Substitutions in a minibinder directed at a bacterial 3-hydroxylacyl-ACP dehydratase

The starting design was a 63-residue minibinder modelled with its first strand paired against a strand of the target, a bacterial 3-hydroxylacyl-ACP dehydratase. All structures and effects on binding described here came from structure prediction, not from experiment.

Target sequence: MEHFELQDLSQILPHRGDSILIDQIVEQRPDSILVSLIVGDSPWLCDAEGRVAPWVSMEYMAQAVAAFEGLMAAQAQQSQRPGFLVSVSGLVLPADPFQSGDRLWVSAQRKLGRPGLRVVAHYASLHRDDPRAGGALLAEGRFSVAIAQAEVKTKA

Starting binder sequence: MKKKRRDIEIKNLRPIPPSEVTEDVPDLSNLLNQYDEDVEADVLIRVGGKWYRGTARLTVEEE

Predicted complex (target, then binder):
Amino acid sequence: MEHFELQDLSQILPHRGDSILIDQIVEQRPDSILVSLIVGDSPWLCDAEGRVAPWVSMEYMAQAVAAFEGLMAAQAQQSQRPGFLVSVSGLVLPADPFQSGDRLWVSAQRKLGRPGLRVVAHYASLHRDDPRAGGALLAEGRFSVAIAQAEVKTKA
Amino acid sequence: MKKKRRDIEIKNLRPIPPSEVTEDVPDLSNLLNQYDEDVEADVLIRVGGKWYRGTARLTVEEE
């Protein structure tokens, strides 16, 4: 299962419509995901010359992490569980803006956490070209996500 | 010329409803554009279609 329709992405991401910035799932492994995207041209995203600010890298990487966690939930035959970002560390952004129309690749890998844990850490990276072919690193960071859990209840 | 390395750490993020988004707390983009030095401040970020509030620490180092 190496490619998803855009329709499938909306079923595993909390985003709606043009808030979804990733395009397709390129590859999934047990602990990682590779996605790709085309840098958009929406007025809220880019300037008049089609340039997208470097900090948008954080949104690209966060969406890859969310896609991985959504796929993990679906594969465990669980309904989508709310996930939320707890922290980002080691965040490094590129110096130059992106150009609308560029294709970028985003990798996300689970680094710390197990099923049943409250917080799961991921390493994510953004690349100019397919990282499997040696595409250059543009941005990276560690994203810690809390996954809502139903197994622990506070009751008498 | 020397390169600057910007290390960004954002901690204690909690999702908040859009009604609690306030101009009194900068978003991450504003924080990064305003400071070229070490700073720690409350920050609003929007990630994955959700608003969050947390604490950002920017460390600027030359390499």

Binder Ile10 made backbone hydrogen bonds with target Val88, as binder Asn12 and Leu13 did with target Val86. The binder's helix lay against target Trp55 and Met58, and its second and third strands reached target Met58, Phe84 and Leu85. Each design below was made from, and compared with, the template, meaning the best binder up to that point. Substituted residues always belong to the binder.

Our calculations indicated that Ile10 to Ala with Leu13 to Phe disfavored complex formation. Ile10, in the first strand, had paired with the target, and Leu13, in the following loop, had rested against target Leu85, Val86 and Ser87. The variant could not be placed reliably, leaving its contacts unknown, and was discarded.

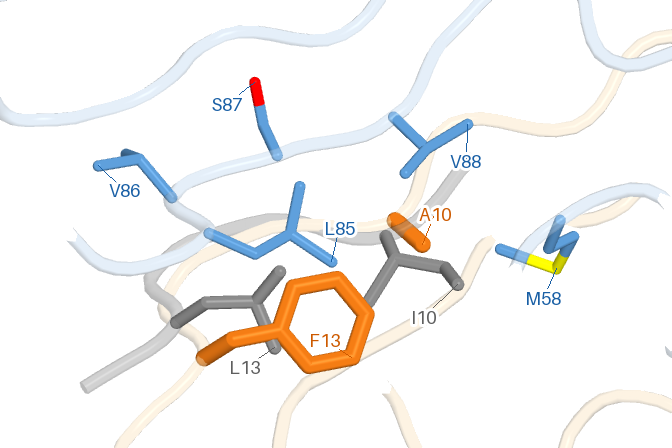
Ile10 to Ala and Leu13 to Phe near target Met58 and Leu85 through Val88, with old side chains gray, new ones orange and target residues blue. In every panel, a dashed line is a polar contact in that particular model; the description keeps to bonds found in a majority of the models.

The design combining Asn12 to Leu, Leu32 to Phe and Lys50 to His had weaker predicted binding than the template. Loop residue Asn12 had paired with target Val86, while Leu32 in the helix and Lys50 in the third strand only grazed the target. With the new binding position uncertain, no cause could be assigned. The template was retained.

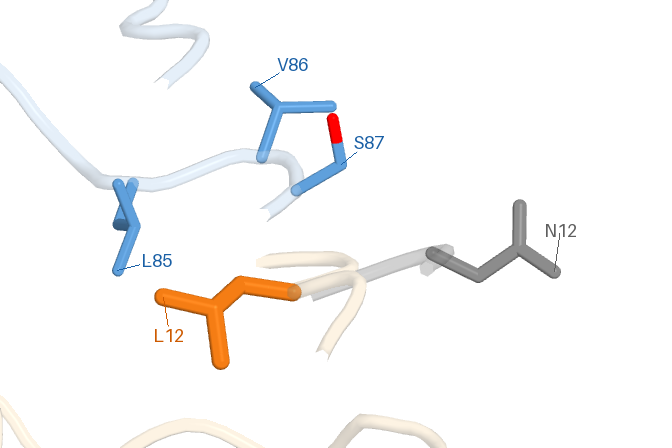
Asn12 to Leu, overlaid on the template's pose, beside target Leu85, Val86 and Ser87.

Ser29 to Asp with Arg46 to Phe appeared to improve modelled binding, and this design became the template. Helix position 29 lost its hydrogen bond to target Trp55 but stayed against that residue, and second-strand position 46 remained marginal to the interface. These contacts did not explain the gain.

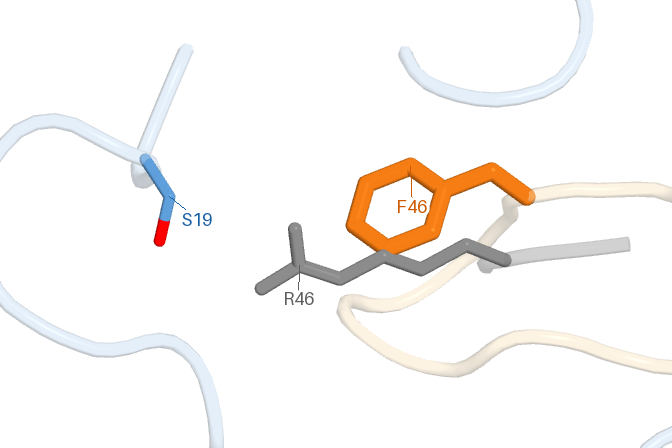
Arg46 to Phe, shown with target Ser19.

Computed against the template, Lys3 to Arg with Asp7 to Ile was strongly positive for binding, and both were carried forward. Loop position 3 made no lasting contact in either form. In the first strand, Ile7 settled against target Gly90, where Asp7 had been unengaged, and binder Ile10 gained contact with target Met58. Glycine leaves its backbone exposed, so a nonpolar, strand-favoring neighbor plausibly suited it.

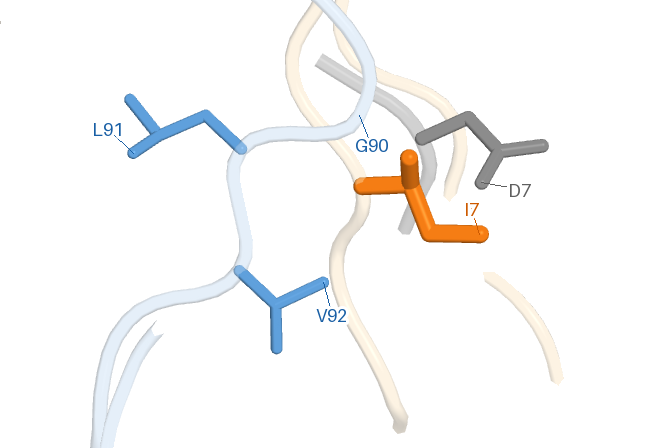
Asp7 to Ile beside target Gly90, Leu91 and Val92.

With Pro15 to Phe and Lys50 to His in place, the binder was predicted to underperform the template. Loop residue Pro15 had leaned on target Phe84, and Lys50 had hydrogen-bonded to the backbone of target Gly83. Neither replacement held a contact, which probably loosened this end of the interface, and neither was kept.

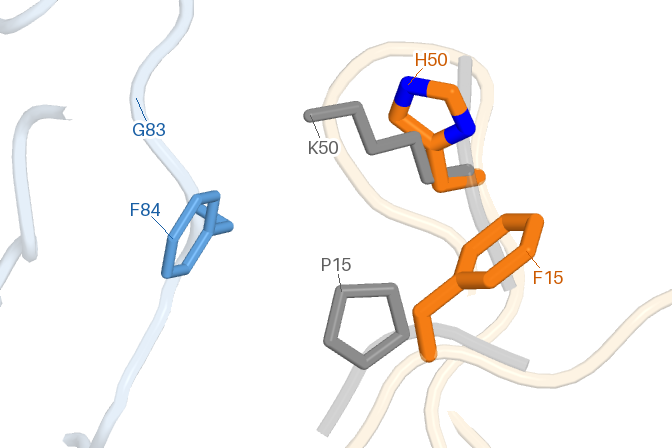
Pro15 to Phe and Lys50 to His near target Gly83 and Phe84.

Calculations showed that Arg5 to Gly with Asp29 to Asn disfavored the complex, so the template stood. First-strand position 5 lost a faint contact with target Val92, while Asn29 still lay against target Trp55. Glycine may have made the strand too flexible, or the lost charges may have mattered.

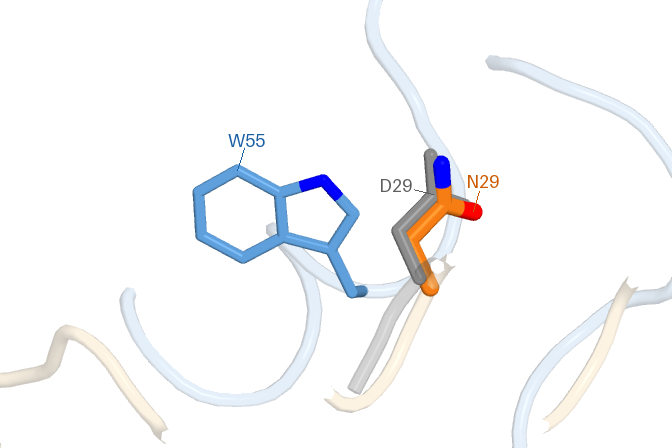
Asp29 to Asn beside target Trp55.

For the design carrying Arg5 to Val, Pro15 to Ile and Phe46 to Ala, predicted binding was weaker, and it was set aside. All three positions kept their contacts, but binder Asn12 lost its backbone hydrogen bond to target Val86. Removing the rigid proline could have shifted the loop in this combination.

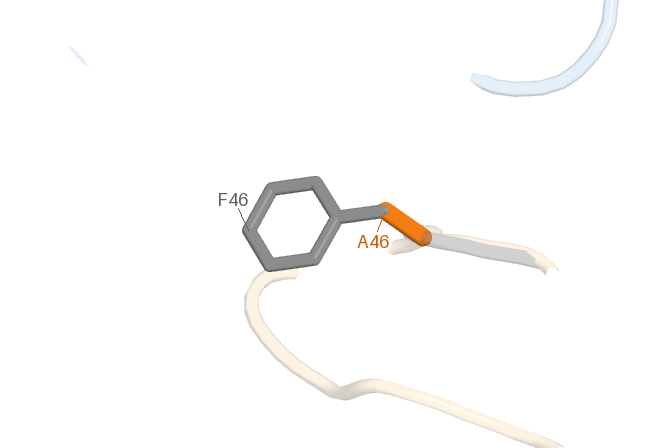
Phe46 to Ala, with no target residue near enough to be drawn.

Asp29 to Glu with Tyr52 to Val appeared to impair modelled binding severely, and neither was adopted. Third-strand Tyr52 had covered target Phe84 and Leu85 and hydrogen-bonded to the latter's backbone. Valine, short and lacking a hydroxyl, did neither. That loss probably outweighed the new hydrogen bond from Glu29 to target Trp55.

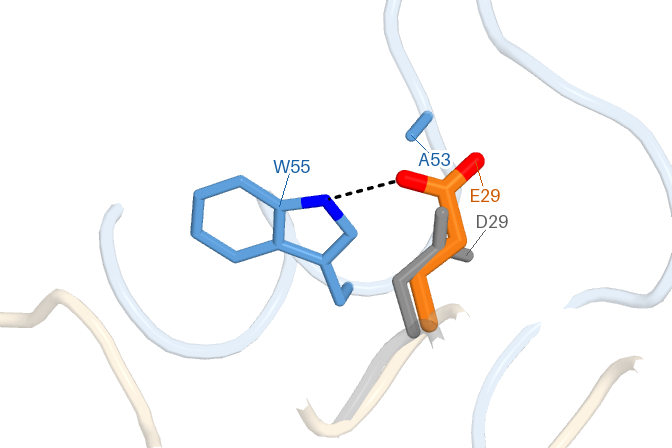
Asp29 to Glu near target Ala53 and Trp55.

The computed effect of Arg3 to Gln, Ile8 to Ala and Ile10 to Ser was strongly negative, leaving the template unchanged. Position 3 stayed unengaged. The first strand remained paired, but position 8 lost its packing against target Leu93, and position 10 against target Met58 and Val88. Binder Glu9 also lost its hydrogen bond to target Gly90. Backbone pairing apparently could not make up for the missing hydrophobic bulk.

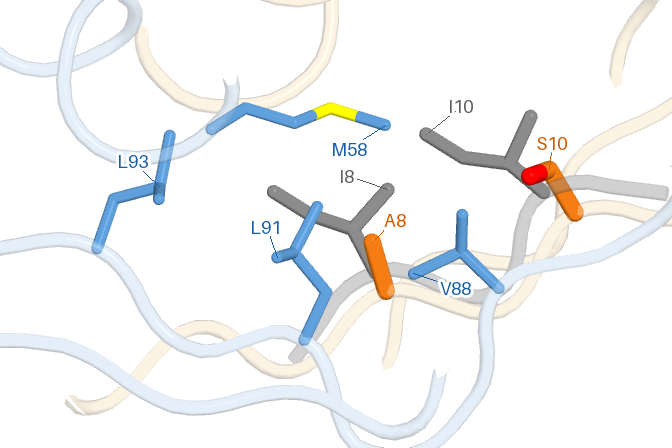
Ile8 to Ala and Ile10 to Ser among target Met58, Val88, Leu91 and Leu93.

With Arg6 to Lys, Glu9 to Asp and Lys50 to Arg, the binder outperformed the template in the predictions and replaced it. In the first strand, Lys6 remained peripheral, and the shorter Asp9 left target Ser89 but kept the hydrogen bond to target Gly90. Position 50 exchanged its bond to target Gly83 for contact with target Phe84, whose ring can suit arginine's flat, charged group. Elsewhere, binder Arg5 formed a salt bridge with target Glu140, and binder Leu28 reached target Trp55 and Leu91, although binder Ile10 lost its packing. The gain could not be traced to one substitution.

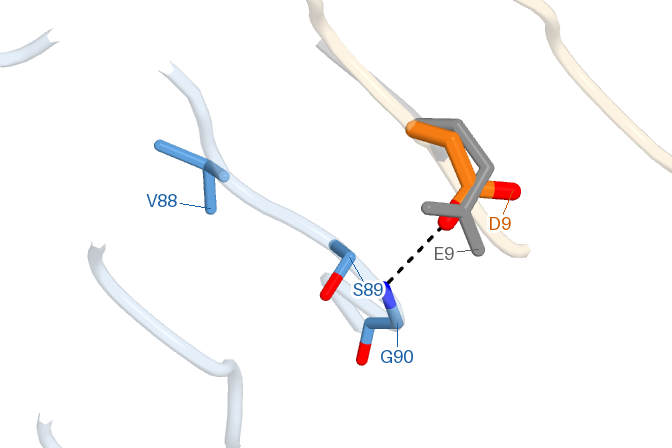
Glu9 to Asp beside target Val88, Ser89 and Gly90.

Our calculations indicated that Lys11 to Thr with Ile45 to Val was neutral toward complex formation, and the template was kept. First-strand position 11 still only brushed target Val86 and Ser87. In the second strand, valine preserved the contact with target Met58, suggesting that a slightly smaller aliphatic residue sufficed, even though binder Leu28 lost that same partner.

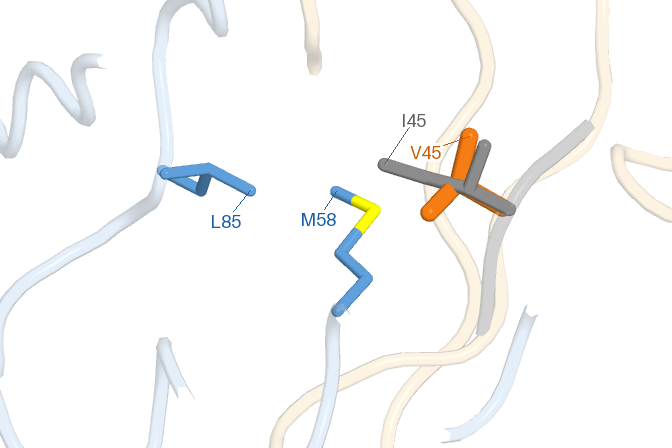
Ile45 to Val near target Met58 and Leu85.

Predicted binding of the design with Asp9 to Glu and Leu13 to Ile was weaker, and it was not carried forward. Glu9 regained target Ser89, and Ile13 kept the contacts of leucine. However, binder Asn12 lost its bond to target Val86, and binder Leu28 left target Trp55. Isoleucine branches close to the backbone and may have distorted a loop fitted to leucine's shape.

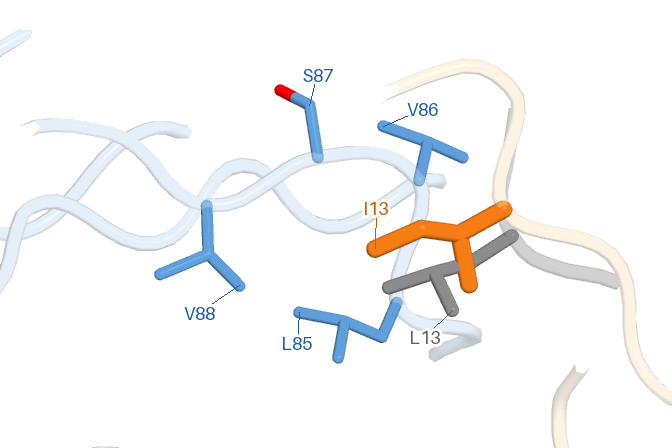
Leu13 to Ile alongside target Leu85 through Val88.

Asp27 to Thr, Gln34 to Lys and Arg50 to Lys appeared to have essentially no effect on modelled binding, so the template stayed. Loop position 27 and helix position 34 had no stable partners before or after. Lys50 gave up target Phe84, and binder Leu28 and Leu32 lost some packing, suggesting that those particular contacts were dispensable here.

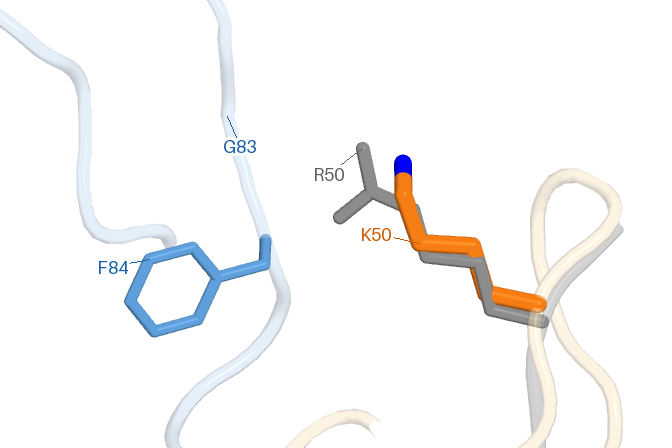
Arg50 to Lys near target Gly83 and Phe84.

The computed outcome of Asp9 to Glu with Leu32 to Phe was flat, and neither was retained. Glu9 again met target Ser89, and Phe32 extended from target Leu93 to Pro94 and Ala95 without net benefit. Tolerance of Glu9 here pointed to Ile13 as the earlier liability, unless Phe32 was masking a cost.

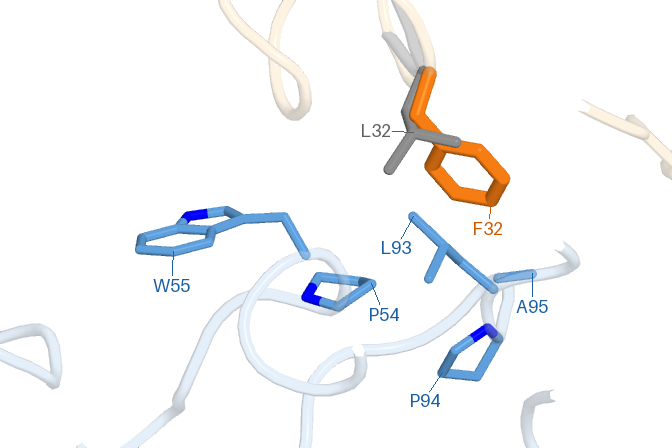
Leu32 to Phe among target Trp55, Leu93, Pro94 and Ala95.

Carrying Leu13 to Phe, Leu28 to Ser and Arg50 to Phe, the binder was predicted to fall far below the template and was discarded. Leu28, in the helix, had spanned target Trp55, Met58, Leu91 and Leu93, whereas the small, polar serine reached only the tryptophan. Phe13 added target Met58 and Val88, but binder Asn12 lost its backbone bond, and Phe50 withdrew from target Phe84. An uncovered hydrophobic patch and a crowded loop were both plausible causes.

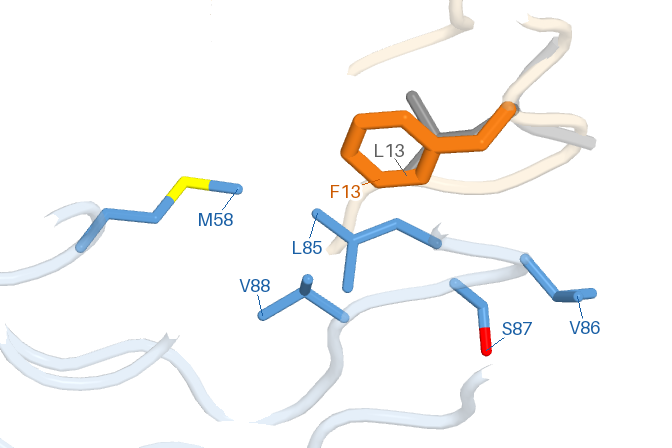
Leu13 to Phe near target Met58 and Leu85 through Val88.

Calculations indicated that Lys6 to Arg, Ile8 to Lys and Leu32 to Tyr strongly disfavored the complex, and none was adopted. Arg6 stayed peripheral, and Tyr32 added contact with target Trp55. Position 8 stopped packing against target Leu91 and moved its backbone pairing from there to target Gly90, while the salt bridge of binder Arg5 and the hydrogen bond of binder Asp9 disappeared. A charge facing this nonpolar surface probably displaced the strand.

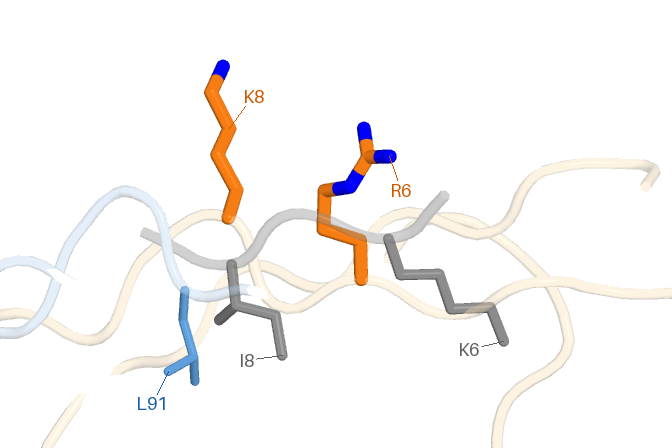
Lys6 to Arg and Ile8 to Lys beside target Leu91.

The design with Pro15 to Ala and Gly48 to Leu had predicted binding on par with the template, which was retained. Ala15 still met target Phe84. Loop residue Leu48 kept the backbone hydrogen bond to target Glu59 and added contacts with target Ala62, Gln63 and Ala66. These either contributed little or offset a cost of losing proline.

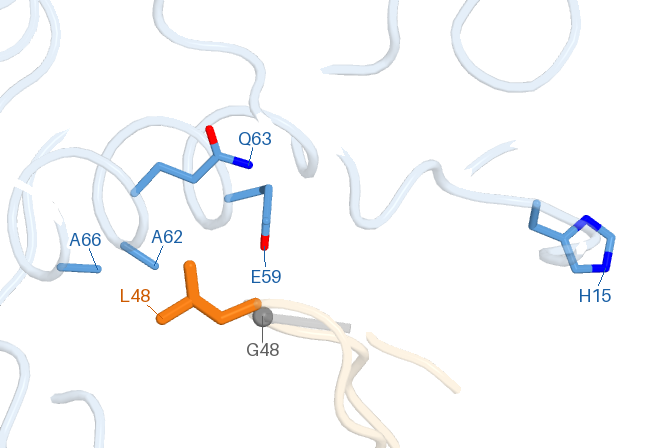
Gly48 to Leu near target His15, Glu59, Ala62, Gln63 and Ala66.

The best design overall combined Lys3 to Arg, Arg6 to Lys, Asp7 to Ile, Glu9 to Asp, Ser29 to Asp, Arg46 to Phe and Lys50 to Arg. Its predicted binding was far better than that of the starting design, and its interface was modelled with confidence.

Final binder sequence: MKRKRKIIDIKNLRPIPPSEVTEDVPDLDNLLNQYDEDVEADVLIFVGGRWYRGTARLTVEEE

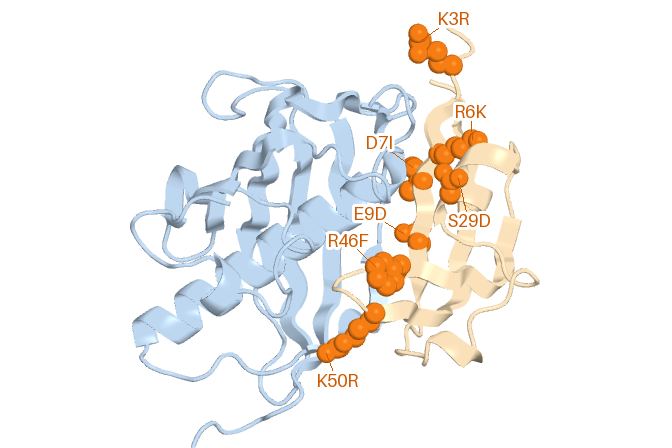
The final complex, with the target pale blue, the binder pale orange and side chains differing from the start as orange spheres.

Because substitutions were always made in groups, preferences at single positions remained inferences. The predictions favored a binder that paired its backbone with the target from Val86 to Leu91 and supported that pairing with aliphatic side chains: isoleucine at binder positions 7, 8 and 10, and leucine at 13. They also favored binder Leu28 over the hydrophobic patch around target Trp55 and Met58, and binder Tyr52 offering both a ring and a hydrogen bond to target Leu85. At the margins, the preferred binders had Arg5 near target Glu140, an acidic residue at 9, Asp29 against target Trp55, proline or alanine at 15, and arginine or lysine at 50.

Extra bulk at binder positions 32 and 48 brought no evident gain. The predictions argued against small or polar residues at 8, 10 and 28, against isoleucine or phenylalanine at 13, against removing the tyrosine at 52, and against changes that broke the backbone hydrogen bond between binder Asn12 and target Val86.